A phenylalanine on a helix gives this site its character: a broad aromatic face with greasy neighbours, ringed by charged side chains. It belongs to a helix-turn-helix domain-containing protein from Corynebacterium, a member of a fold family best known for binding DNA. The binder is a nanobody, a single antibody domain that makes contact mainly through three loops, CDR1, CDR2 and CDR3. Every structure and every outcome here is computed; nothing has been measured.

Target sequence: MTTYYMTKDVADIFGIQVSDVAYWCRAGHLKAMPRTSPGQPWRIPKSEVERLAEEGLPPSRRTLERP
Starting nanobody: DVQLVESGGGLVQAGGSLRLSCAASGFTFSSYLMYWGRQAPGKGREWVSGINKRGGSVAYASSVKGRFTISRDNAKNTLYLQMNNLKPEDTALYYCVKFTLYYDEDSDRYKGDNYWGQGTQVTVSS

Predicted starting complex, target first:
């Protein structure tokens, strides 16, 4: 049983851009494993994939909150 | 059988607005995460916006945030996309998409099963 998914894998599952998944990891909208270096890929737990499928993708930052 | 029928597209000038609708049938609409995708001429498919089963959580691609609003009416089996302040780069065929997560035994991984509708054309002139 696969325990962790990479950003590319999550993007493929949900039909979204890898950059959006990476952003959600950086912003804390996905609970990815901590990285030890900036070049390390994000590792996203199976439980977060299940949560996204059940609860929906993370809320986007709305431009209505900008000046 | 699953059917997703998009409507509301058309030709609009930059700065204008359109409201897309997607009529769903053949499945329990309220039980599925739904999203809008689009495909511009000569480009790959791009995720635009998603909404959870109950409509309480929404998400947007950075290119459309603040301009587009996704919503759903589970009583009418309908998904909506309100598009404001349209730009020429929003020109694309817009698709309603039904998402299902499934476990693929061959790869021992979760995979997505996306059902795409027929699409509705949006053309934004300058």
């Amino acid at each position: 049983m696969t325990t962790y998914y990479m950003t590319k894998d999550v993007a493929d599952i949900f039909g979204i851009q890898v950059s959006d998944v990476a952003y959600w990891c950086r912003a804390g909208h996905l609970k990815a494993m901590p990285r030890t270096s900036p070049g390390q890929p994000w590792r996203i737990p199976k439980s977060e994939v299940e949560r996204l499928a059940e609860e929906g993708l993370p809320p986007s930052r709305r431009t209505l909150e900008r000046p | 059988d699953v059917q997703l029928v998009e409507s509301g597209g058309g030709l609009v000038q930059a700065g204008g607005s359109l409201r897309l609708s997607c009529a769903a049938s053949g499945f329990t609409f309220s039980s599925y995460l739904m999203y809008w995708g689009r495909q511009a001429p000569g480009k790959g498919r791009e995720w635009v916006s998603g909404i959870n089963k109950r409509g309480g959580s929404v998400a947007y691609a950075s290119s459309v945030k603040g301009r587009f609003t996704i919503s759903r009416d589970n009583a009418k089996n309908t998904l909506y996309l309100q598009m404001n302040n349209l730009k020429p780069e929003d020109t694309a065929l817009y698709y309603c998409v039904k998402f299902t997560l499934y476990y693929d035994e061959d790869s021992d991984r979760y995979k997505g099963d996306n059902y795409w509708g027929q699409g509705t054309q949006v053309t934004v002139s300058s």

Numbers simply count along each chain, so they differ from standard antibody numbering. The phenylalanine is target Phe14, and target Ile13, Val49 and Ala53 lie close by. In the starting model, binder Phe99 and Leu101 cover this greasy patch, while binder Arg109 forms a salt bridge with target Asp9 and binder Lys53 forms one with target Glu54. Each design below edits the parent sequence, meaning the best one so far.

### Y110I

What happens when an aromatic residue near the end of CDR3 becomes a branched aliphatic one? In the parent sequence, binder Tyr110 packs against target Tyr5, Lys46, Val49 and Glu50, hydrogen-bonds to Glu50, and makes a backbone hydrogen bond to Tyr5.

The design ranks lower, so Tyr110 stays. The model no longer settles on a clear pose, and no new contacts can be read. Isoleucine's smaller, differently branched side chain perhaps fills this patch poorly.

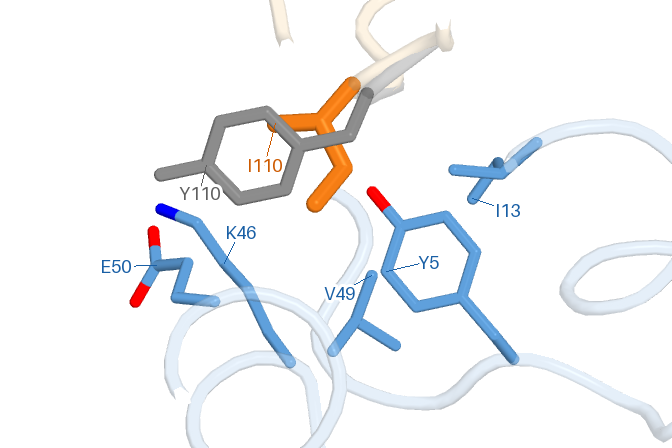
Y110I near target Tyr5, Ile13, Lys46, Val49 and Glu50, with the old side chain in gray, the new one in orange and the target's residues in blue. Dashes in these pictures mark polar contacts in a single prediction; the text counts only contacts that most of the models share.

### S31N + Y110L + G112S

Does leucine suit position 110 when two small polar changes accompany it? Binder Ser31, in CDR1, has no lasting contact with the target. Tyr110 has the contacts just described, and Gly112, in CDR3, only grazes target Ile13.

The design ranks level with the parent sequence, which is kept. Leu110 holds the backbone bond to Tyr5 and still packs on Tyr5, Lys46 and Val49, but its contacts with Glu50 are gone. Ser112 now packs on Ile13 and its side chain hydrogen-bonds to that residue's backbone; Asn31 touches nothing steadily. Gains and losses may roughly cancel.

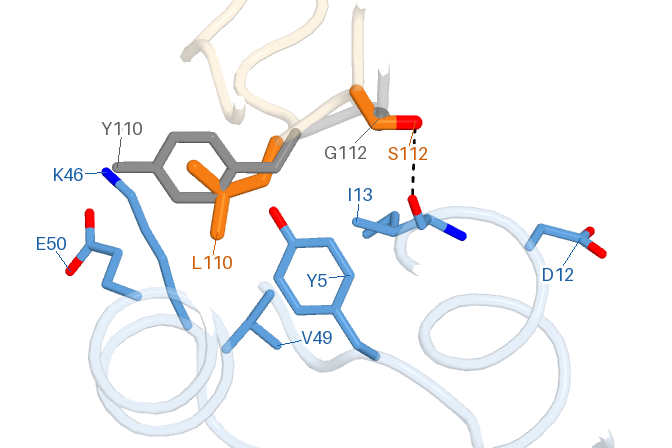
Y110L and G112S beside target Tyr5, Asp12, Ile13, Lys46, Val49 and Glu50.

### F99V

How much side chain does the greasy patch need? Binder Phe99, in CDR3, packs on target Ile13 and Phe14, and this edit trims it to valine.

The edit is predicted to be severely damaging: the design ranks far lower, and Phe99 stays. No dependable pose remains. Valine is smaller and has no aromatic ring, so it probably covers Ile13 and Phe14 much less well.

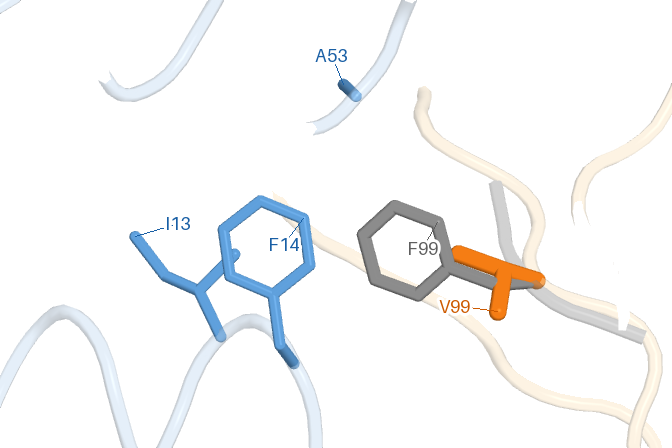
F99V laid onto the earlier design's pose, facing target Ile13, Phe14 and Ala53.

### L33M + Y110L

Can a longer, more flexible side chain in CDR1 work alongside Leu110? Binder Leu33 packs only on target Gly56. Tyr110 still has its packing, its bond to Glu50 and its backbone bond to Tyr5.

This design ranks higher, and both edits are carried forward. Met33 now packs on Phe14 and Ala53 as well as Gly56. Leu110 gives up the side-chain hydrogen bond yet keeps the packing and the backbone bond. Methionine's extra reach over a greasy surface is a likely contributor, though the pair is not separated here.

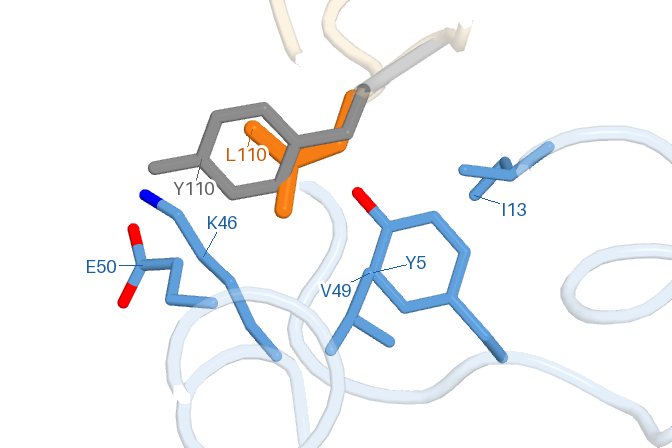
Y110L against target Tyr5, Ile13, Lys46, Val49 and Glu50.

### Y103W

What does a larger aromatic ring do at position 103? In the parent sequence, binder Tyr103, in CDR3, has no steady contact with the target.

The edit is predicted to be tolerated, with no real change in rank, and it is not kept. Trp103 packs on target Lys46, and the side chain of Arg109 gains a hydrogen bond to the backbone of Tyr4. In exchange, Asp108 loses hydrogen bonds to Met1 and Thr2, and Arg109 loses its packing on Thr2. The trade looks close to even.

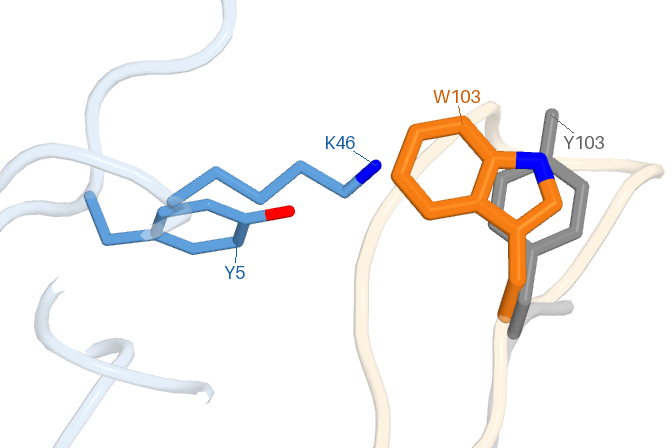
Y103W near target Tyr5 and Lys46.

### L101V + R109M + K111Y

Can three CDR3 residues change character together? Binder Leu101 packs on target Val49, Glu50 and Ala53. Arg109 packs on Thr2 and Tyr5 and forms the salt bridge with Asp9. Lys111 has only a glancing contact with Ile13.

The modelled interface deteriorates sharply, and all three edits are dropped. The pose is too uncertain to show what replaces the old contacts. Methionine carries no charge and cannot pair with Asp9, which may be part of the problem, but the edits cannot be judged one by one.

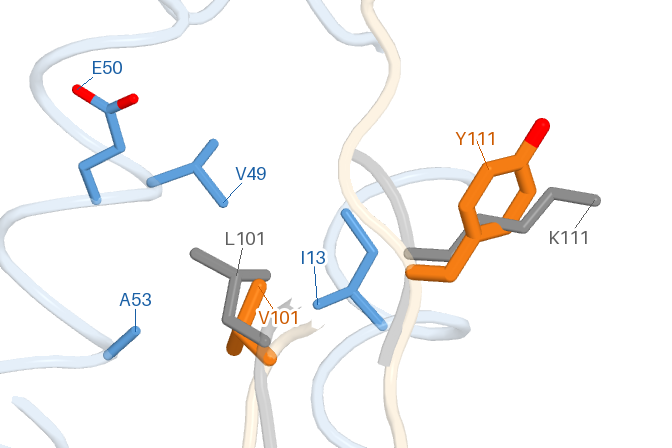
L101V and K111Y near target Ile13, Val49, Glu50 and Ala53.

### N114D

Does a residue without target contacts matter? Binder Asn114, late in CDR3, touches nothing steadily, and the edit swaps its neutral amide for a negatively charged acid.

It matters a great deal in the prediction: the design ranks far lower, and Asn114 remains. The model loses its confident pose. The contacts do not explain this; the added charge might disturb the loop itself, but that is only a guess.

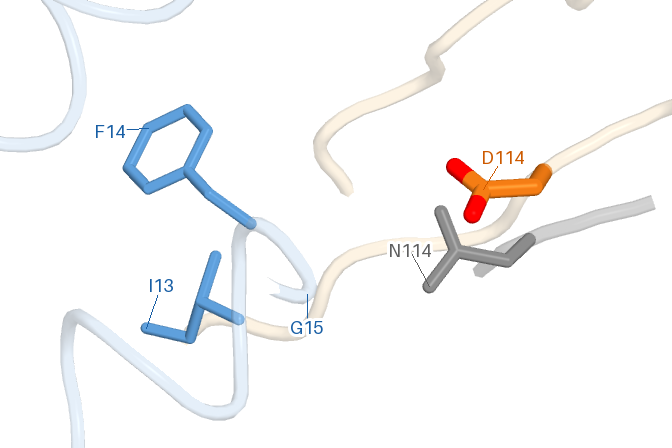
N114D in the region of target Ile13, Phe14 and Gly15.

### M33Y + F99Y + N114T

Would more tyrosine suit this patch? Binder Met33 packs on target Phe14, Ala53 and Gly56, and Phe99 on Ile13 and Phe14. Asn114, edited here to threonine, has no steady contact.

Together the edits are predicted to be strongly damaging, and the parent sequence stands. No reliable placement emerges for any of the new side chains. Tyrosine at 99 keeps the ring but adds a polar hydroxyl, which may sit badly against a greasy surface; the blame cannot be assigned to one edit.

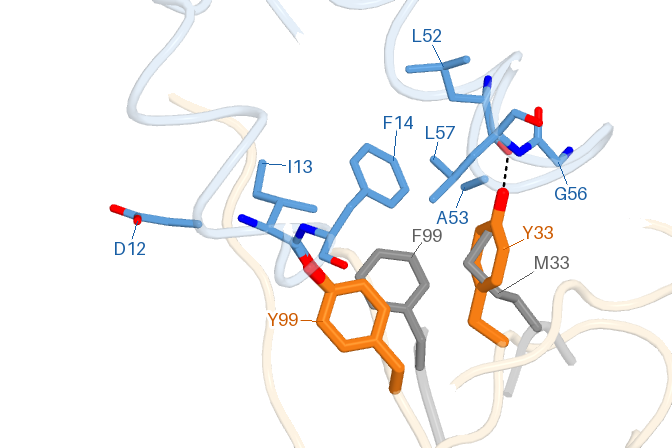
M33Y and F99Y around target Asp12, Ile13, Phe14, Leu52, Ala53, Gly56 and Leu57.

### Y35N + F99Y + R109Q

What if polarity rises at three places at once? Binder Tyr35, in CDR1, just brushes target Phe14. Phe99 packs on Ile13 and Phe14, while Arg109 packs on Thr2 and Tyr5 and pairs with Asp9.

The design falls far below its parent, and none of the edits is kept. Again the pose is unresolved. Glutamine is polar but uncharged, so the salt bridge to Asp9 cannot form; that loss may contribute, alongside the other two changes.

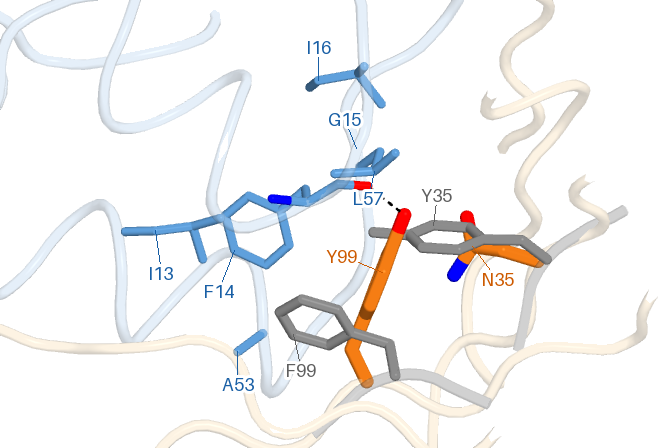
F99Y and Y35N near target Ile13, Phe14, Gly15, Ile16, Ala53 and Leu57.

### Y35V + L110Y

Can position 110 return to its starting tyrosine while Tyr35 becomes valine? Binder Leu110 packs on target Tyr5, Lys46, Val49 and Glu50 and makes its backbone bond to Tyr5. Tyr35 has only slight contact with Phe14.

The answer is a far lower rank, so Leu110 and Tyr35 stay. No confident pose is left to compare. Since Tyr110 sits well in the starting model, losing the aromatic ring at 35 is a reasonable suspect, but this design does not isolate it.

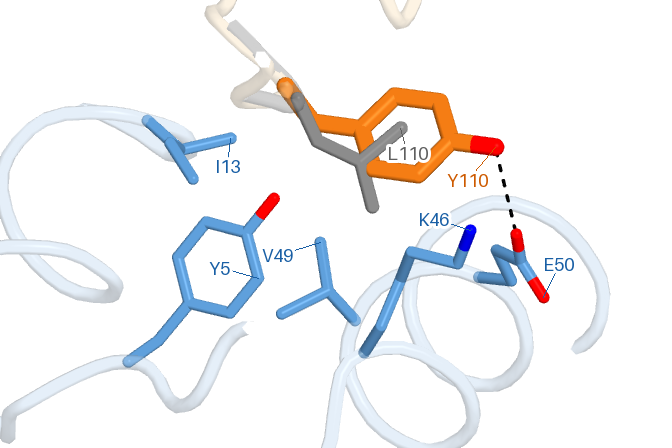
L110Y beside target Tyr5, Ile13, Lys46, Val49 and Glu50.

### K53R + L101I

Are close chemical relatives interchangeable here? Binder Lys53, in CDR2, forms a salt bridge with target Glu54. Leu101 packs on Val49, Glu50 and Ala53.

The design ranks lower, and the parent sequence is retained. The whole pose shifts. Arg53 hydrogen-bonds to the backbone of Glu54 in place of the salt bridge, and Ile101 packs on Ile13 and Ala53, leaving Val49 and Glu50. Similar charge and greasiness seem not to make up for a changed shape, though which edit moves the pose is unclear.

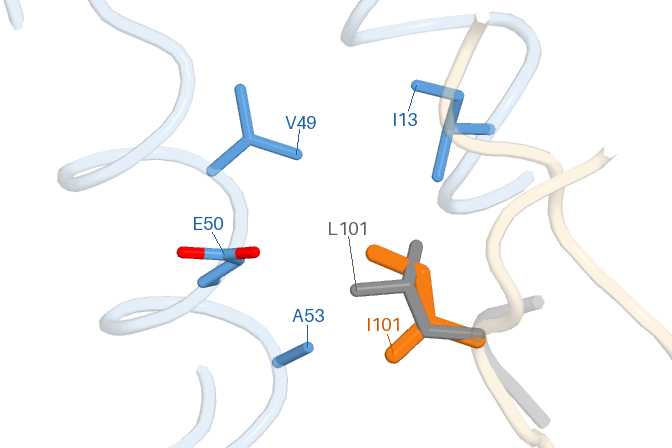
L101I near target Ile13, Val49, Glu50 and Ala53.

### G56D + Y103W + G112S

What happens when Trp103 and Ser112 appear together, with an acid added in CDR2? Binder Gly56 and Tyr103 have no steady target contacts, and binder Gly112 barely reaches target Ile13.

The modelled interface improves, and all three edits join the parent sequence. Trp103 packs on Lys46; Ser112 packs on Ile13 and hydrogen-bonds to its backbone. Asp56 still touches nothing steadily, and the Asp108 bonds to Met1 and Thr2 are lost, as is Arg109's packing on Thr2. The new contacts of Trp103 and Ser112 may outweigh those losses, but the credit stays shared.

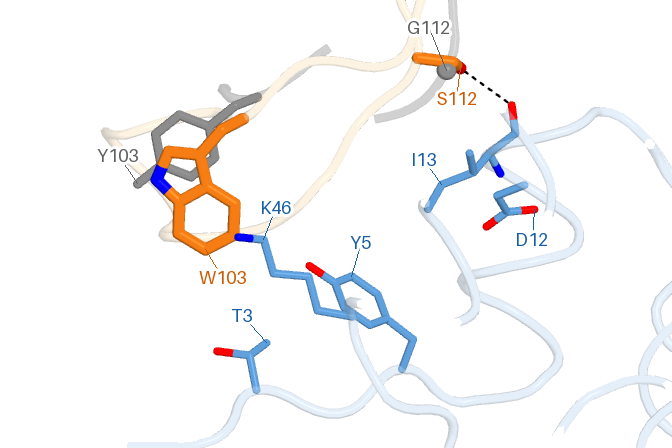
G112S and Y103W near target Thr3, Tyr5, Asp12, Ile13 and Lys46.

### N52Y + L101Y + S112L

Can bulkier side chains take over from compact ones? Binder Asn52, in CDR2, packs on target Glu55 and hydrogen-bonds to its backbone. Leu101 packs on Val49, Glu50 and Ala53, and Ser112 has its packing and hydrogen bond at Ile13.

The combination is predicted to be highly damaging, and it is discarded. The model finds no trustworthy pose. Leucine's side chain cannot form the hydrogen bond that Ser112 makes, one plausible cost among several.

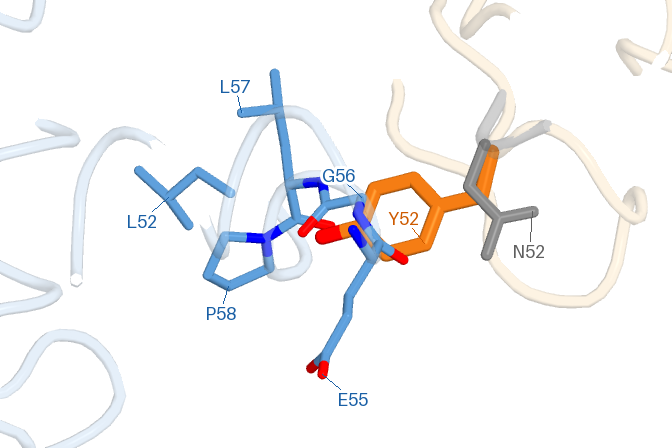
N52Y laid onto the earlier design's pose, near target Leu52, Glu55, Gly56, Leu57 and Pro58.

### S57D + F99W

How do an acid in CDR2 and a larger ring in CDR3 fare? Binder Ser57 makes only marginal contact with target Glu55, Gly56 and Leu57. Phe99 packs on Ile13, Phe14 and Ala53.

The design ranks far lower, leaving the parent sequence unchanged. No clear pose survives. Aspartate would bring negative charge close to Glu55, and tryptophan may be too large for the place Phe99 fills; either or both could matter.

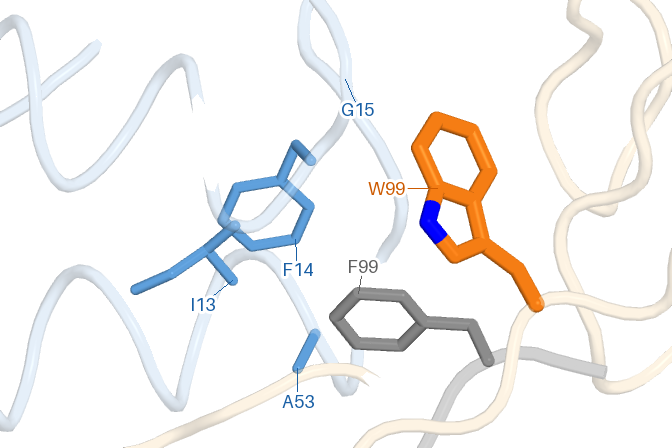
F99W facing target Ile13, Phe14, Gly15 and Ala53.

### S57N

What if position 57 gains length and an amide, but no charge? Binder Ser57 still only skims target Glu55, Gly56 and Leu57.

The single edit is predicted to be advantageous, and Asn57 is carried forward. It packs on Gly56, and its side chain hydrogen-bonds to the backbone of Leu57. The longer polar side chain probably reaches what serine could not.

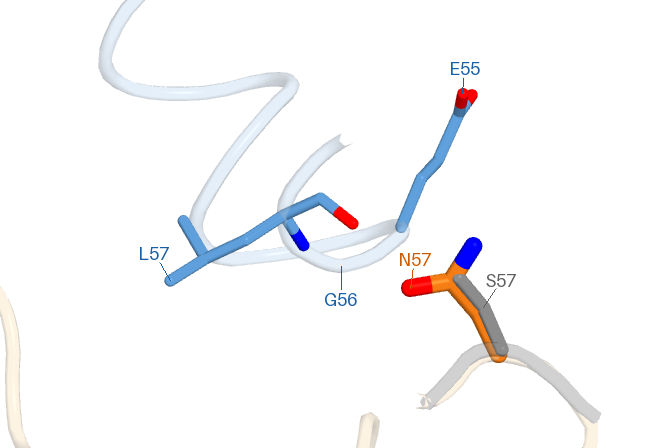
S57N beside target Glu55, Gly56 and Leu57.

### E105S + D108E + D113Y

Can edits away from the main contacts change the ranking? Binder Glu105 and Asp113, both in CDR3, have no steady target contacts, and Asp108 makes only faint contact with target Thr3.

The design ranks higher, and the three edits are adopted. Yet Ser105, Glu108 and Tyr113 all lack steady contacts with the target. The interface therefore offers no direct explanation, and no single edit can claim the gain.

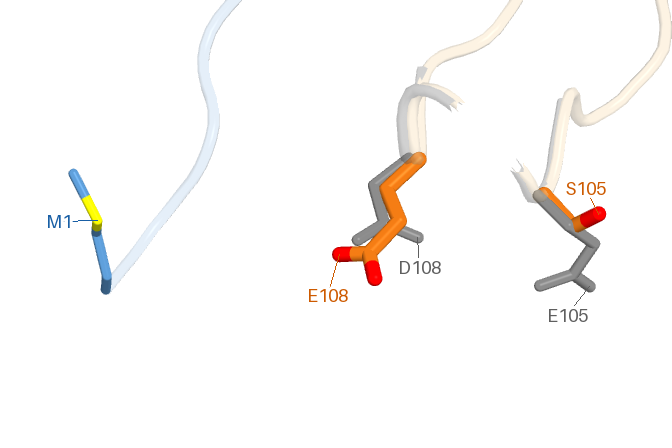
D108E and E105S near target Met1.

### The best design

This last parent sequence is the overall best, and it ranks far higher than the starting nanobody, with a confident predicted interface.

Final nanobody: DVQLVESGGGLVQAGGSLRLSCAASGFTFSSYMMYWGRQAPGKGREWVSGINKRGDNVAYASSVKGRFTISRDNAKNTLYLQMNNLKPEDTALYYCVKFTLYWDSDSERLKSYNYWGQGTQVTVSS

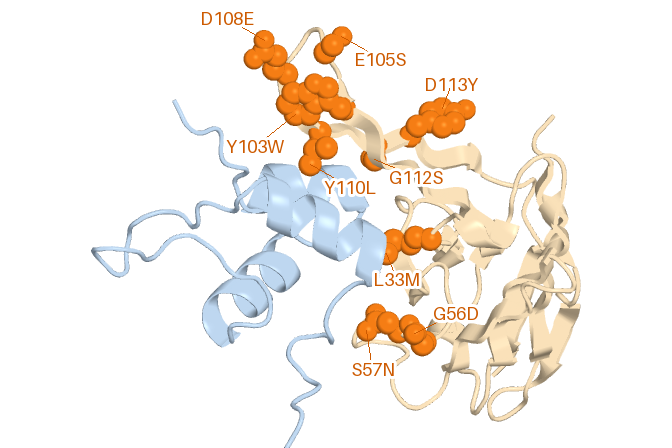
The whole final complex, with the target in pale blue, the binder in pale orange and the side chains that differ from the start as orange spheres.

### What this target wants from a binder

The predictions favor a greasy centre with polar and charged contacts around it. Phenylalanine at binder position 99 covers target Ile13 and Phe14. Valine alone is badly damaging there, and tyrosine and tryptophan appear only in combinations that fail. Leucine at 101 suits Val49, Glu50 and Ala53; valine, isoleucine and tyrosine all occur in lower-ranked combinations. Methionine at 33 reaches Phe14, Ala53 and Gly56. At 110, leucine and tyrosine can both pack well, whereas isoleucine does not.

Around the centre, the models favor Arg109 facing Asp9, Lys53 facing Glu54, and small or medium polar side chains that reach the target's backbone: Asn52 at Glu55, Asn57 at Leu57 and Ser112 at Ile13. Only the Asn57 gain is isolated. Trp103 adds packing on Lys46 but is neutral by itself.

It seems wise to avoid removing the charge at 109, adding an acid at 57, or assuming that a residue without contacts is free to change. N114D is the clearest warning, while the last three edits show that such positions can also accompany a gain the contacts leave unexplained.